The target is hepatic lectin from Dacini, possibly just one domain of it: MKQAVILIAFLAALAQHVRAVELNVSKPVEGEDVLAKKIESRINGRIAPVDGERFIVSLSRMNWFAAYGFCSQQNAKLLSLELGKDDIKKQQFTDFINLYHIQIRNYWLSGNRLEDDITFRWGLGGLPLSYTDWAKNEPDNFGGQQRCMRLYTDMTWDDDGCVSINYAACQKY

The starting binder is an antibody Fv: VH: EVQLVESGGGLIQPGGSLRLSCVVSGFTVSDYGMSWIRQAPGKGLEWVSVIIFKDLTSYADSVKGRFTISRDSSQNTLYLQMNSLRAEDTAVYYCARLKKGRDAWGQGTLVTVSS VL: DIQMTQSPSPLSASVGDRVTITCQASQDIDNDLNWYQQKPGKAPKLLIHDSSNLHAGVPSRFSGSGSGTDFTFTISSLQPEDIATYYCQQDEEGPYTFGGGTKVEIK

The two are predicted to dock like this:
């Protein structure tokens, strides 16, 4: 009884709040209502991730470890660009960002050198990098603490401290 | 040697349109993110627009719906199409390359919007 | 949008002085902050990217530090050629906003 009354009052308050907040959503080819998904996530007091055909991105920043866990909870994994600048997922991810009108941001990649402080690998226990797409003068490992890899705003790779905060980019299996 | 050269500025009446060009050399315009930044006389720098990998674009709120950034790799040129110009769009417009910050800039082209 | 607030503006100092400029972001931008120098009538030049990394060819008297919301730019010993306006800019997310600028003048 009390829980149902609280839920009804919460939904009514959320409906009023949604009318005061405009969301810019567009979905020209799939017919999916991204606005409706954003409204639903505000009922929980959180902003739900953008969930597309091949990728999921968070709308909140987090450290690398949280991003790894976030993607696992979505039944996905942190983005890996195993073929460097020629990896087809780079184009596919860019198309996804454009389709959902997501702001251009820094995103975590699965690349890290946590195992030995030397060798970058895709994910935990993964294969070493074979191809690269590093930004100029990267990785520079300033202070010896940049052990995680991110996709910079120009879509090239950068090393960053694993406790820094970036958005999560997940690839679906 | 990296060079960026803007052109197409001038005097225009409110409501008019202009297209700015930025011819680049020393790199391919499509290999990097490219930005437009403007500076009103006596004022600070204002980011206007960016175009990155595979022509993903973003705009400042003050210019959305009026300005369009684009590029043509065959001419190695970045463009800014400016429509519905207002007095507050009066500024020097710079093009810049995005490479860990804006590491290369043109000299700017002046756009004056007045009656 | 992320607002960037610079201080002081303007700033007067003598040759040889240590000059400090601060930049505050309205939300956490980690270390995604750049510093630019602009001399009168000229285009801006990148000095520092990602809070503390000197761009190639920039003299070592320039430095930057900070993360989160509070950032500092320092000229260790002001030179006459350092008369300019200095801008911070966040690179965390679009729109990629600039600070209001700090004009550095010689006393």
């Amino acid at each position: 009884m009390k829980q149902a009354v609280i839920l009804i009052a919460f939904l009514a308050a959320l409906a009023q709040h949604v009318r005061a907040v405009e969301l810019n959503v567009s979905k020209p080819v799939e017919g999916e209502d991204v606005l409706a998904k954003k409204i639903e996530s505000r009922i929980n007091g959180r902003i739900a991730p953008v969930d597309g055909e091949r990728f999921i991105v968070s709308l909140s920043r987090m450290n690398w470890f949280a991003a790894y866990g976030f993607c696992s909870q979505q039944n996905a994994k942190l983005l890996s660009l195993e073929l460097g600048k020629d990896d087809i997922k780079k184009q596919q991810f860019t198309d996804f960002i454009n389709l959902y009108h997501i702001q251009i941001r820094n995103y975590w990649l699965s690349g890290n050198r946590l195992e030995d402080d030397i060798t970058f690998r895709w994910g935990l226990g993964g294969l070493p990098l074979s191809y690269t797409d590093w930004a100029k003068n990267e990785p520079d490992n300033f202070g010896g603490q940049q052990r995680c890899m991110r996709l910079y705003t120009d879509m090239t790779w950068d090393d960053d401290g694993c406790v820094s905060i970036n958005y999560a980019a997940c690839q679906k299996y | 040697e990296v060079q960026l050269v803007e052109s197409g500025g001038g005097l225009i009446q409110p409501g008019g349109s202009l297209r700015l060009s930025c011819v680049v050399s020393g790199f391919t315009v499509s290999d990097y993110g490219m930005s437009w930044i403007r500076q009103a006389p006596g004022k600070g720098l204002e980011w206007v627009s960016v175009i990155i990998f595979k022509d993903l674009t973003s705009y400042a709120d003050s210019v959305k719906g009026r300005f369009t950034i684009s590029r043509d790799s065959s001419q190695n040129t970045l463009y800014l199409q400016m429509n519905s110009l207002r007095a507050e769009d009066t500024a020097v417009y710079y093009c810049a390359r995005l490479k860990k910050g804006r590491d290369a800039w043109g000299q700017g082209t002046l756009v004056t919007v007045s009656s | 949008d992320i607002q960037m607030t610079q201080s002081p503006s303007p700033l007067s100092a003598s040759v040889g002085d240590r000059v400090t400029i601060t930049c505050q972001a309205s939300q956490d931008i980690d270390n995604d902050l750049n510093w630019y120098q602009q001399k009168p009538g000229k285009a801006p030049k990148l000095l520092i990217h990602d809070s503390s990394n000197l761009h190639a060819g920039v003299p070592s008297r320039f430095s930057g530090s900070g993360s989160g919301t509070d950032f500092t730019f320092t000229i260790s010993s002001l030179q006459p050629e350092d008369i300019a306006t200095y801008y911070c800019q966040q690179d965390e997310e679009g729109p990629y906003t600039f600070g209001g600028g700090t004009k550095v003048e010689i006393k």

The target site includes a helical patch around T94, a loop running from Q103 to N106, and a stretch from R150 to M155. Numbering is sequential along each chain, with no antibody scheme applied. All structures and binding outcomes here are computed, not measured. Each variant is made from and compared with the reference, the best design so far.

Q: Light-chain N31 grazes target R150 and D160, D91 hydrogen-bonds to target Y152, and Y96 to the target's I104 backbone. Do N31L, D91E and Y96S qualify as an improvement?

A: They don't; predicted binding falls sharply. No reliable pose emerges, so contacts cannot explain why.

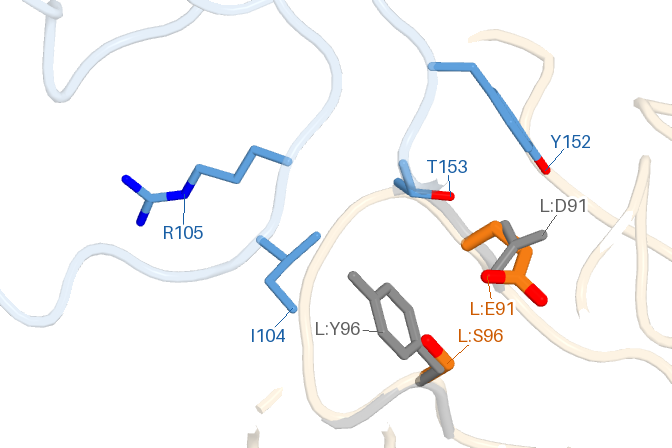
Light-chain D91E and Y96S, laid onto the earlier pose near target I104 and Y152, with old side chains gray, new ones orange and target residues blue. Only one of the repeated predictions is pictured each time, with dashes for its possible hydrogen bonds; the description keeps to bonds found in a majority of the models.

Q: Heavy-chain T57 grazes target I104, and light-chain G94 grazes target Q103 and I104. Any binding penalty from T57N with G94D?

A: None is predicted, and no bonus either. N57 stays marginal, while D94 hydrogen-bonds to both target residues without evident benefit. The reference stands.

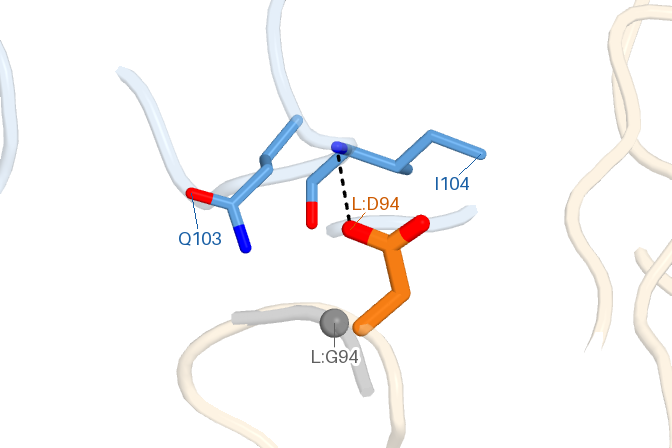
Light-chain G94D beside target Q103 and I104.

Q: Heavy-chain L98 rests on target D154, heavy-chain K99 lies against target K136, and light-chain Y96 bonds to the target's I104 backbone. What are L98R, K99H and Y96F likely to do to binding?

A: Likely enhance it greatly, and this becomes the reference. R98 hydrogen-bonds to the side chain and backbone of target T153, H99 makes no lasting contact, and F96 packs against target I104. New polar bonds and relief of lysine-lysine repulsion may both help, though no mutation is tested alone.

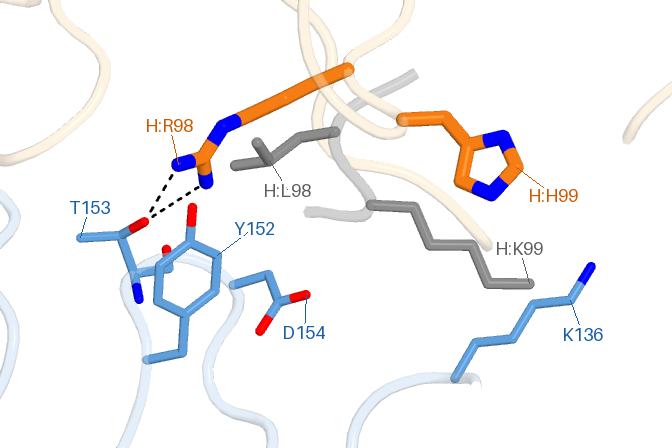
Heavy-chain L98R and K99H near target K136, T153 and D154.

Q: Light-chain E93 touches target R105 and hydrogen-bonds to target Y167, while G94 bonds backbone to backbone with target I104. Do E93V and G94A make the binder stickier?

A: No, it is modelled as far less sticky. V93 touches target Q103 and R105 but cannot bond to Y167, and A94 trades its I104 bond for one to Q103. Either loss could matter.

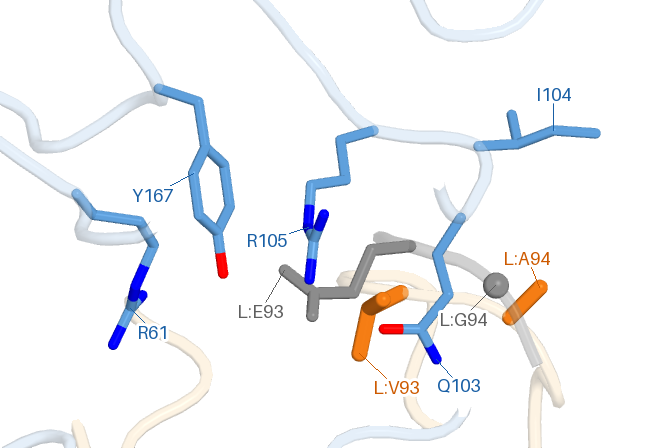
Light-chain E93V and G94A near target Q103, I104, R105 and Y167.

Q: Heavy-chain S58 hydrogen-bonds to target Q103 and touches I104, the backbone partner of light-chain G94. What is the expected outcome of S58N with G94Q?

A: Likely severely impaired relative to the reference. No dependable pose is found, leaving the cause open.

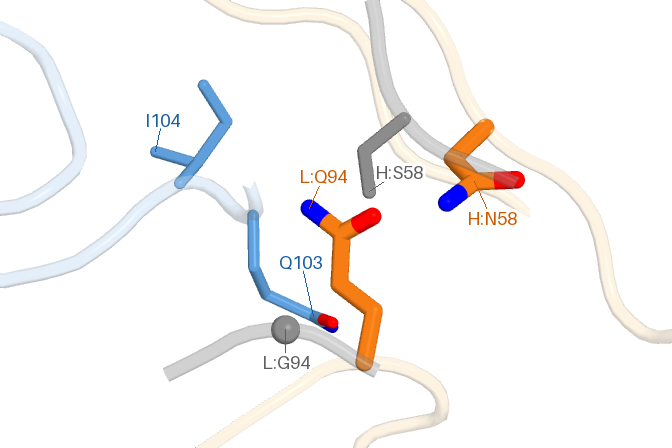
Light-chain G94Q and heavy-chain S58N near target Q103 and I104.

Q: Heavy-chain S58 and R98 bond to target Q103 and T153 respectively, and light-chain E92 to target R61 and N106. Do S58R, R98S and E92L earn a place?

A: They don't; predicted binding goes down. The pose shifts and R58 bonds to target N98 and I102, but S98 loses contact and L92 merely rests on target R61. The polar bonds surrendered probably outweigh those gained.

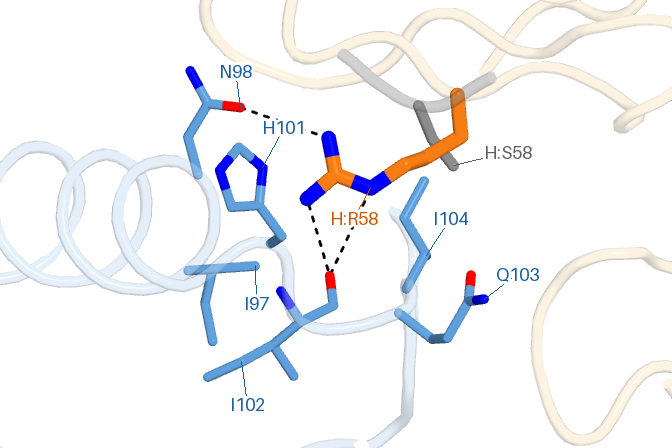
Heavy-chain S58R near target N98, I102, Q103 and I104.

Q: Heavy-chain L56 nestles among target T94, I97, I104 and M155, while heavy-chain R98 holds target T153. Any penalty from L56M with R98Y?

A: Yes, a predicted penalty. M56 exchanges target M155 for N98, and Y98 bonds to the T153 side chain but not its backbone. Three nearby heavy-chain backbone bonds also vanish, suggesting a less well seated loop.

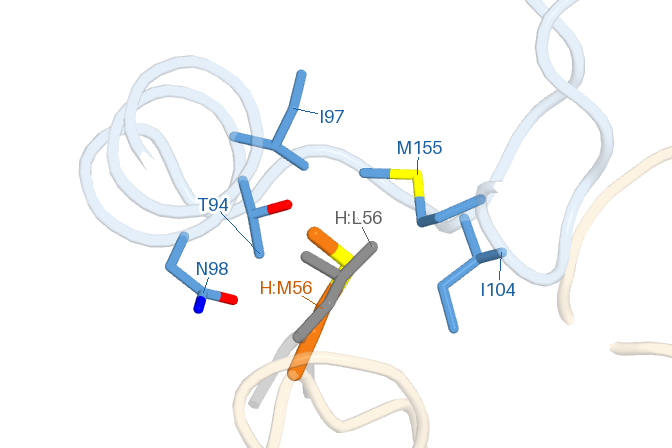
Heavy-chain L56M among target T94, I97, N98, I104 and M155.

Q: Heavy-chain I52 touches target I104 and D154, while light-chain N31 has no stable partner. What are I52V and N31R likely to do?

A: Likely enhance binding, and both are carried forward. The smaller V52 retains target I104, and R31 reaches target F142. Arginine lies well against aromatic rings, which may contribute.

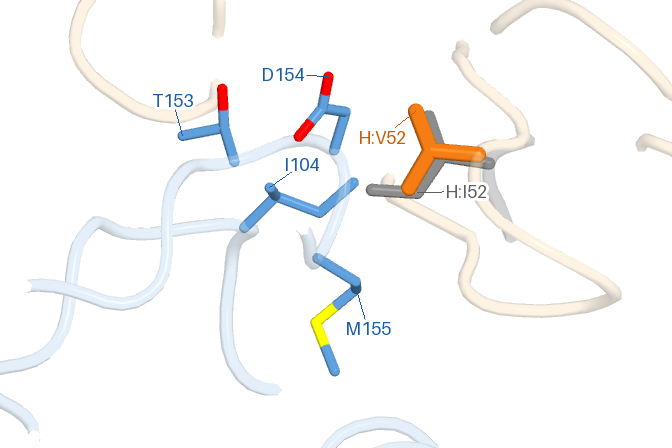
Heavy-chain I52V near target I104, D154 and M155.

Q: The backbones of heavy-chain Y59 and light-chain G94 bond to target Q103 and I104 respectively. Do Y59Q and G94R make the binder stickier?

A: No, much less sticky by prediction, with no trustworthy pose. As with glutamine, a long side chain at light-chain 94 may crowd the loop, but each came with another mutation.

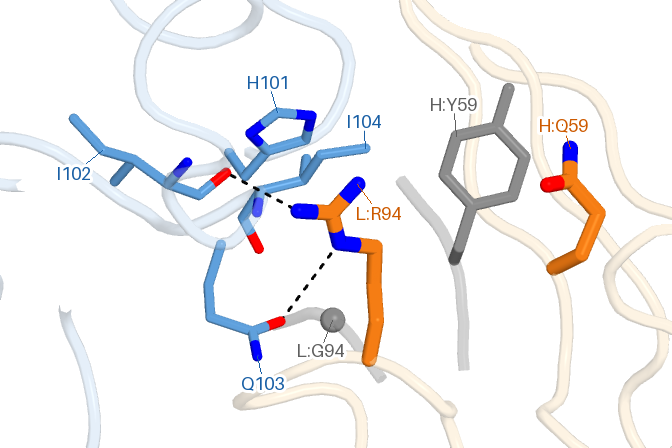
Light-chain G94R and heavy-chain Y59Q near target H101 to I104.

Q: Light-chain E92 hydrogen-bonds to target N106, and G94 to the target's I104 backbone. What outcome is expected from E92D with G94S?

A: Likely improved binding, making this the new reference. D92 keeps the N106 bonds. S94 preserves the backbone pairing, adds bonds to target Q103 and I104, and packs against I104. Short polar side chains seem to fit here, and light-chain D30 also gains a salt bridge to target R150.

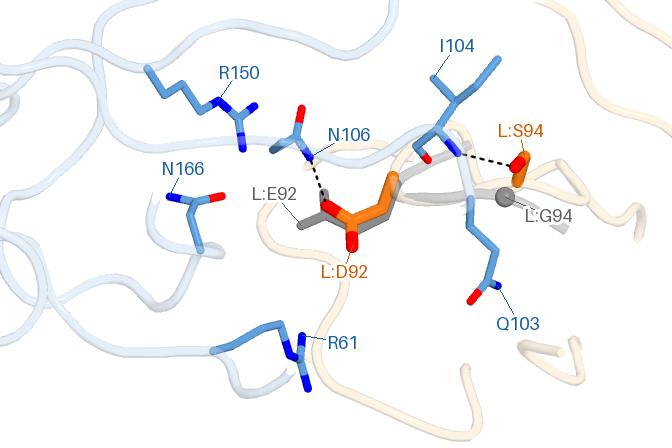
Light-chain E92D and G94S near target Q103, I104 and N106.

Q: Light-chain R31 touches target F142, D92 bonds to target N106, and F96 packs against target I104 and T153. Do R31A, D92Y and F96P qualify as an improvement?

A: They don't; computed binding drops steeply. A31 and P96 lose their partners, and Y92 keeps only its backbone bond to N106 while reaching target R61 and I165. Lost packing is a plausible cause.

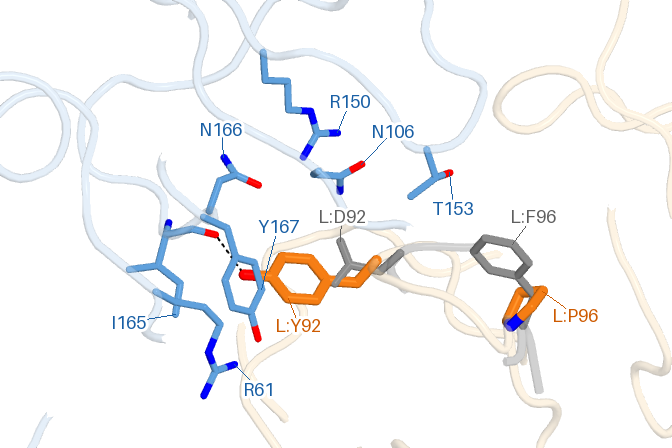
Light-chain D92Y and F96P near target R61, N106, T153 and I165.

Q: Light-chain D30 pairs with target R150 but sits near the like-charged target D160, and S94 grips target Q103 and I104. Any penalty from D30N with S94T?

A: Neither penalty nor bonus is predicted, so the reference stays. T94 reproduces serine's contacts, and N30 bonds to target I165 and N166. Shedding an attraction and a repulsion together may even out.

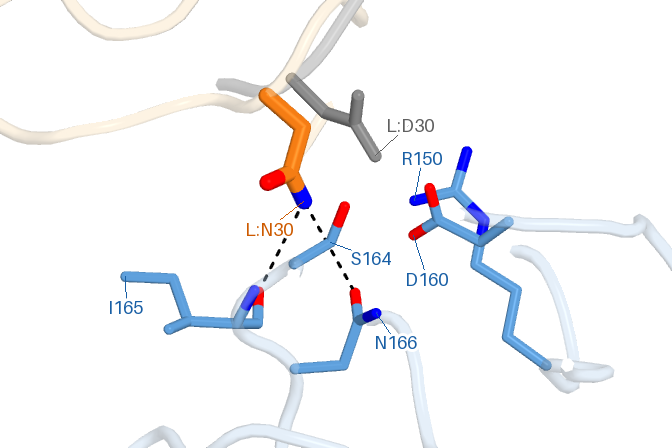
Light-chain D30N near target R150, D160, I165 and N166.

Q: Heavy-chain F53 and L56 cover the target's helical patch and M155, while light-chain S94 holds target Q103 and I104. What are F53L, L56V and S94N likely to do?

A: Likely diminish binding greatly. L53 loses target Q91, and V56 loses target I97 and M155. N94 keeps serine's contacts, so suspicion falls on the smaller hydrophobic side chains.

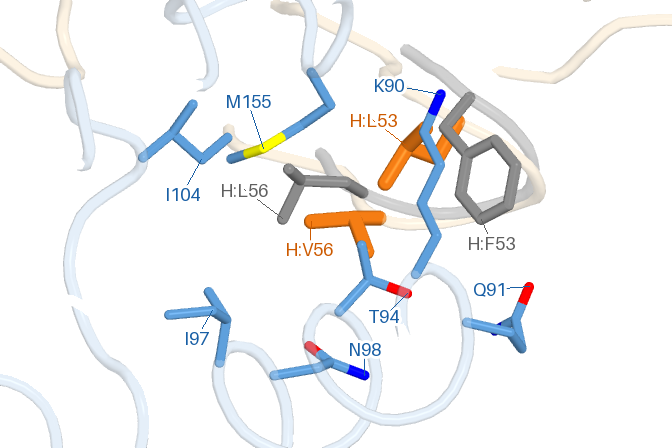
Heavy-chain F53L and L56V near target Q91, T94, I97 and M155.

Q: Light-chain D30 pairs with target R150, D91 grazes target Y152 and T153, and E93 bonds to target Q103, R105 and Y167. Do D30P, D91E and E93Y make the binder stickier?

A: No, less sticky in the prediction. P30 rests on target I165, E91 remains peripheral, and Y93 only packs against target Q103 and R105. Losing two salt bridges may be responsible.

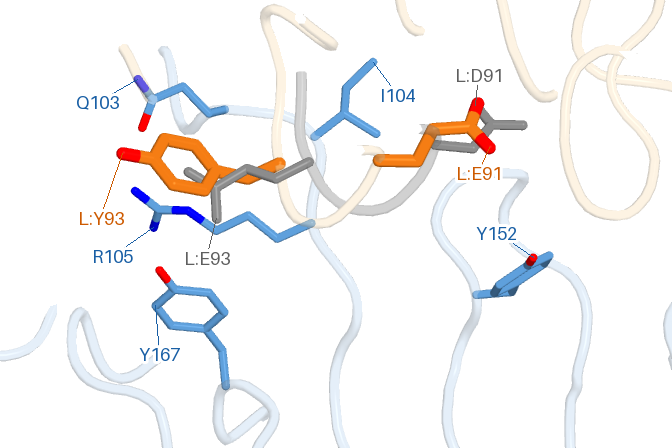
Light-chain E93Y and D91E near target Q103, R105, Y152 and Y167.

Q: Heavy-chain V52 touches target D154, light-chain D32 bonds to target N106 and R150, and light-chain E93 to target Q103, R105 and Y167. What is expected from V52F, D32Q and E93T?

A: Likely heavily impaired binding. F52 adds packing, but Q32 keeps only its N106 bond and T93 makes no polar bonds. Light-chain D30 loses its salt bridge too, so unpaired target arginines probably contribute.

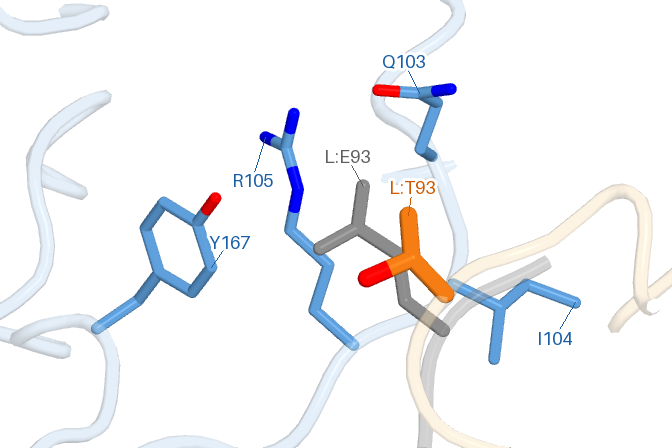
Light-chain E93T near target Q103, R105 and Y167.

The best design carries heavy-chain I52V, L98R and K99H with light-chain N31R, E92D, G94S and Y96F, and is predicted to bind far better than the start: VH: EVQLVESGGGLIQPGGSLRLSCVVSGFTVSDYGMSWIRQAPGKGLEWVSVIVFKDLTSYADSVKGRFTISRDSSQNTLYLQMNSLRAEDTAVYYCARRHKGRDAWGQGTLVTVSS VL: DIQMTQSPSPLSASVGDRVTITCQASQDIDRDLNWYQQKPGKAPKLLIHDSSNLHAGVPSRFSGSGSGTDFTFTISSLQPEDIATYYCQQDDESPFTFGGGTKVEIK

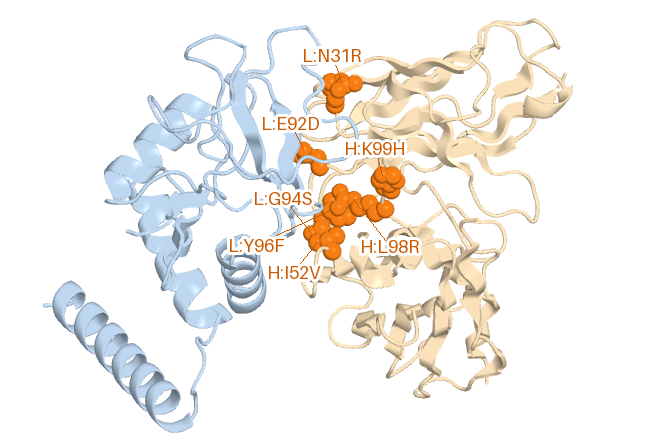
The final complex, with the target pale blue, the binder pale orange and mutated side chains as orange spheres.

Because mutations always came in groups, advice on single positions is inference. The predictions favor substantial hydrophobic side chains at heavy-chain F53 and L56 over the target's helical patch, and at light-chain F96 against target I104. They favor arginine at heavy-chain 98 for target T153 and at light-chain 31 for target F142, with histidine instead of lysine at heavy-chain 99 beside target K136.

The light chain does best with acids: D32 for target R150, D92 for target N106, and E93 for target R105 and Y167. Light-chain 94 suits serine or threonine, bonding to the target's Q103 and I104. The predictions argue against long side chains there, against shrinking the hydrophobic anchors, and against replacing those three acids with neutral residues.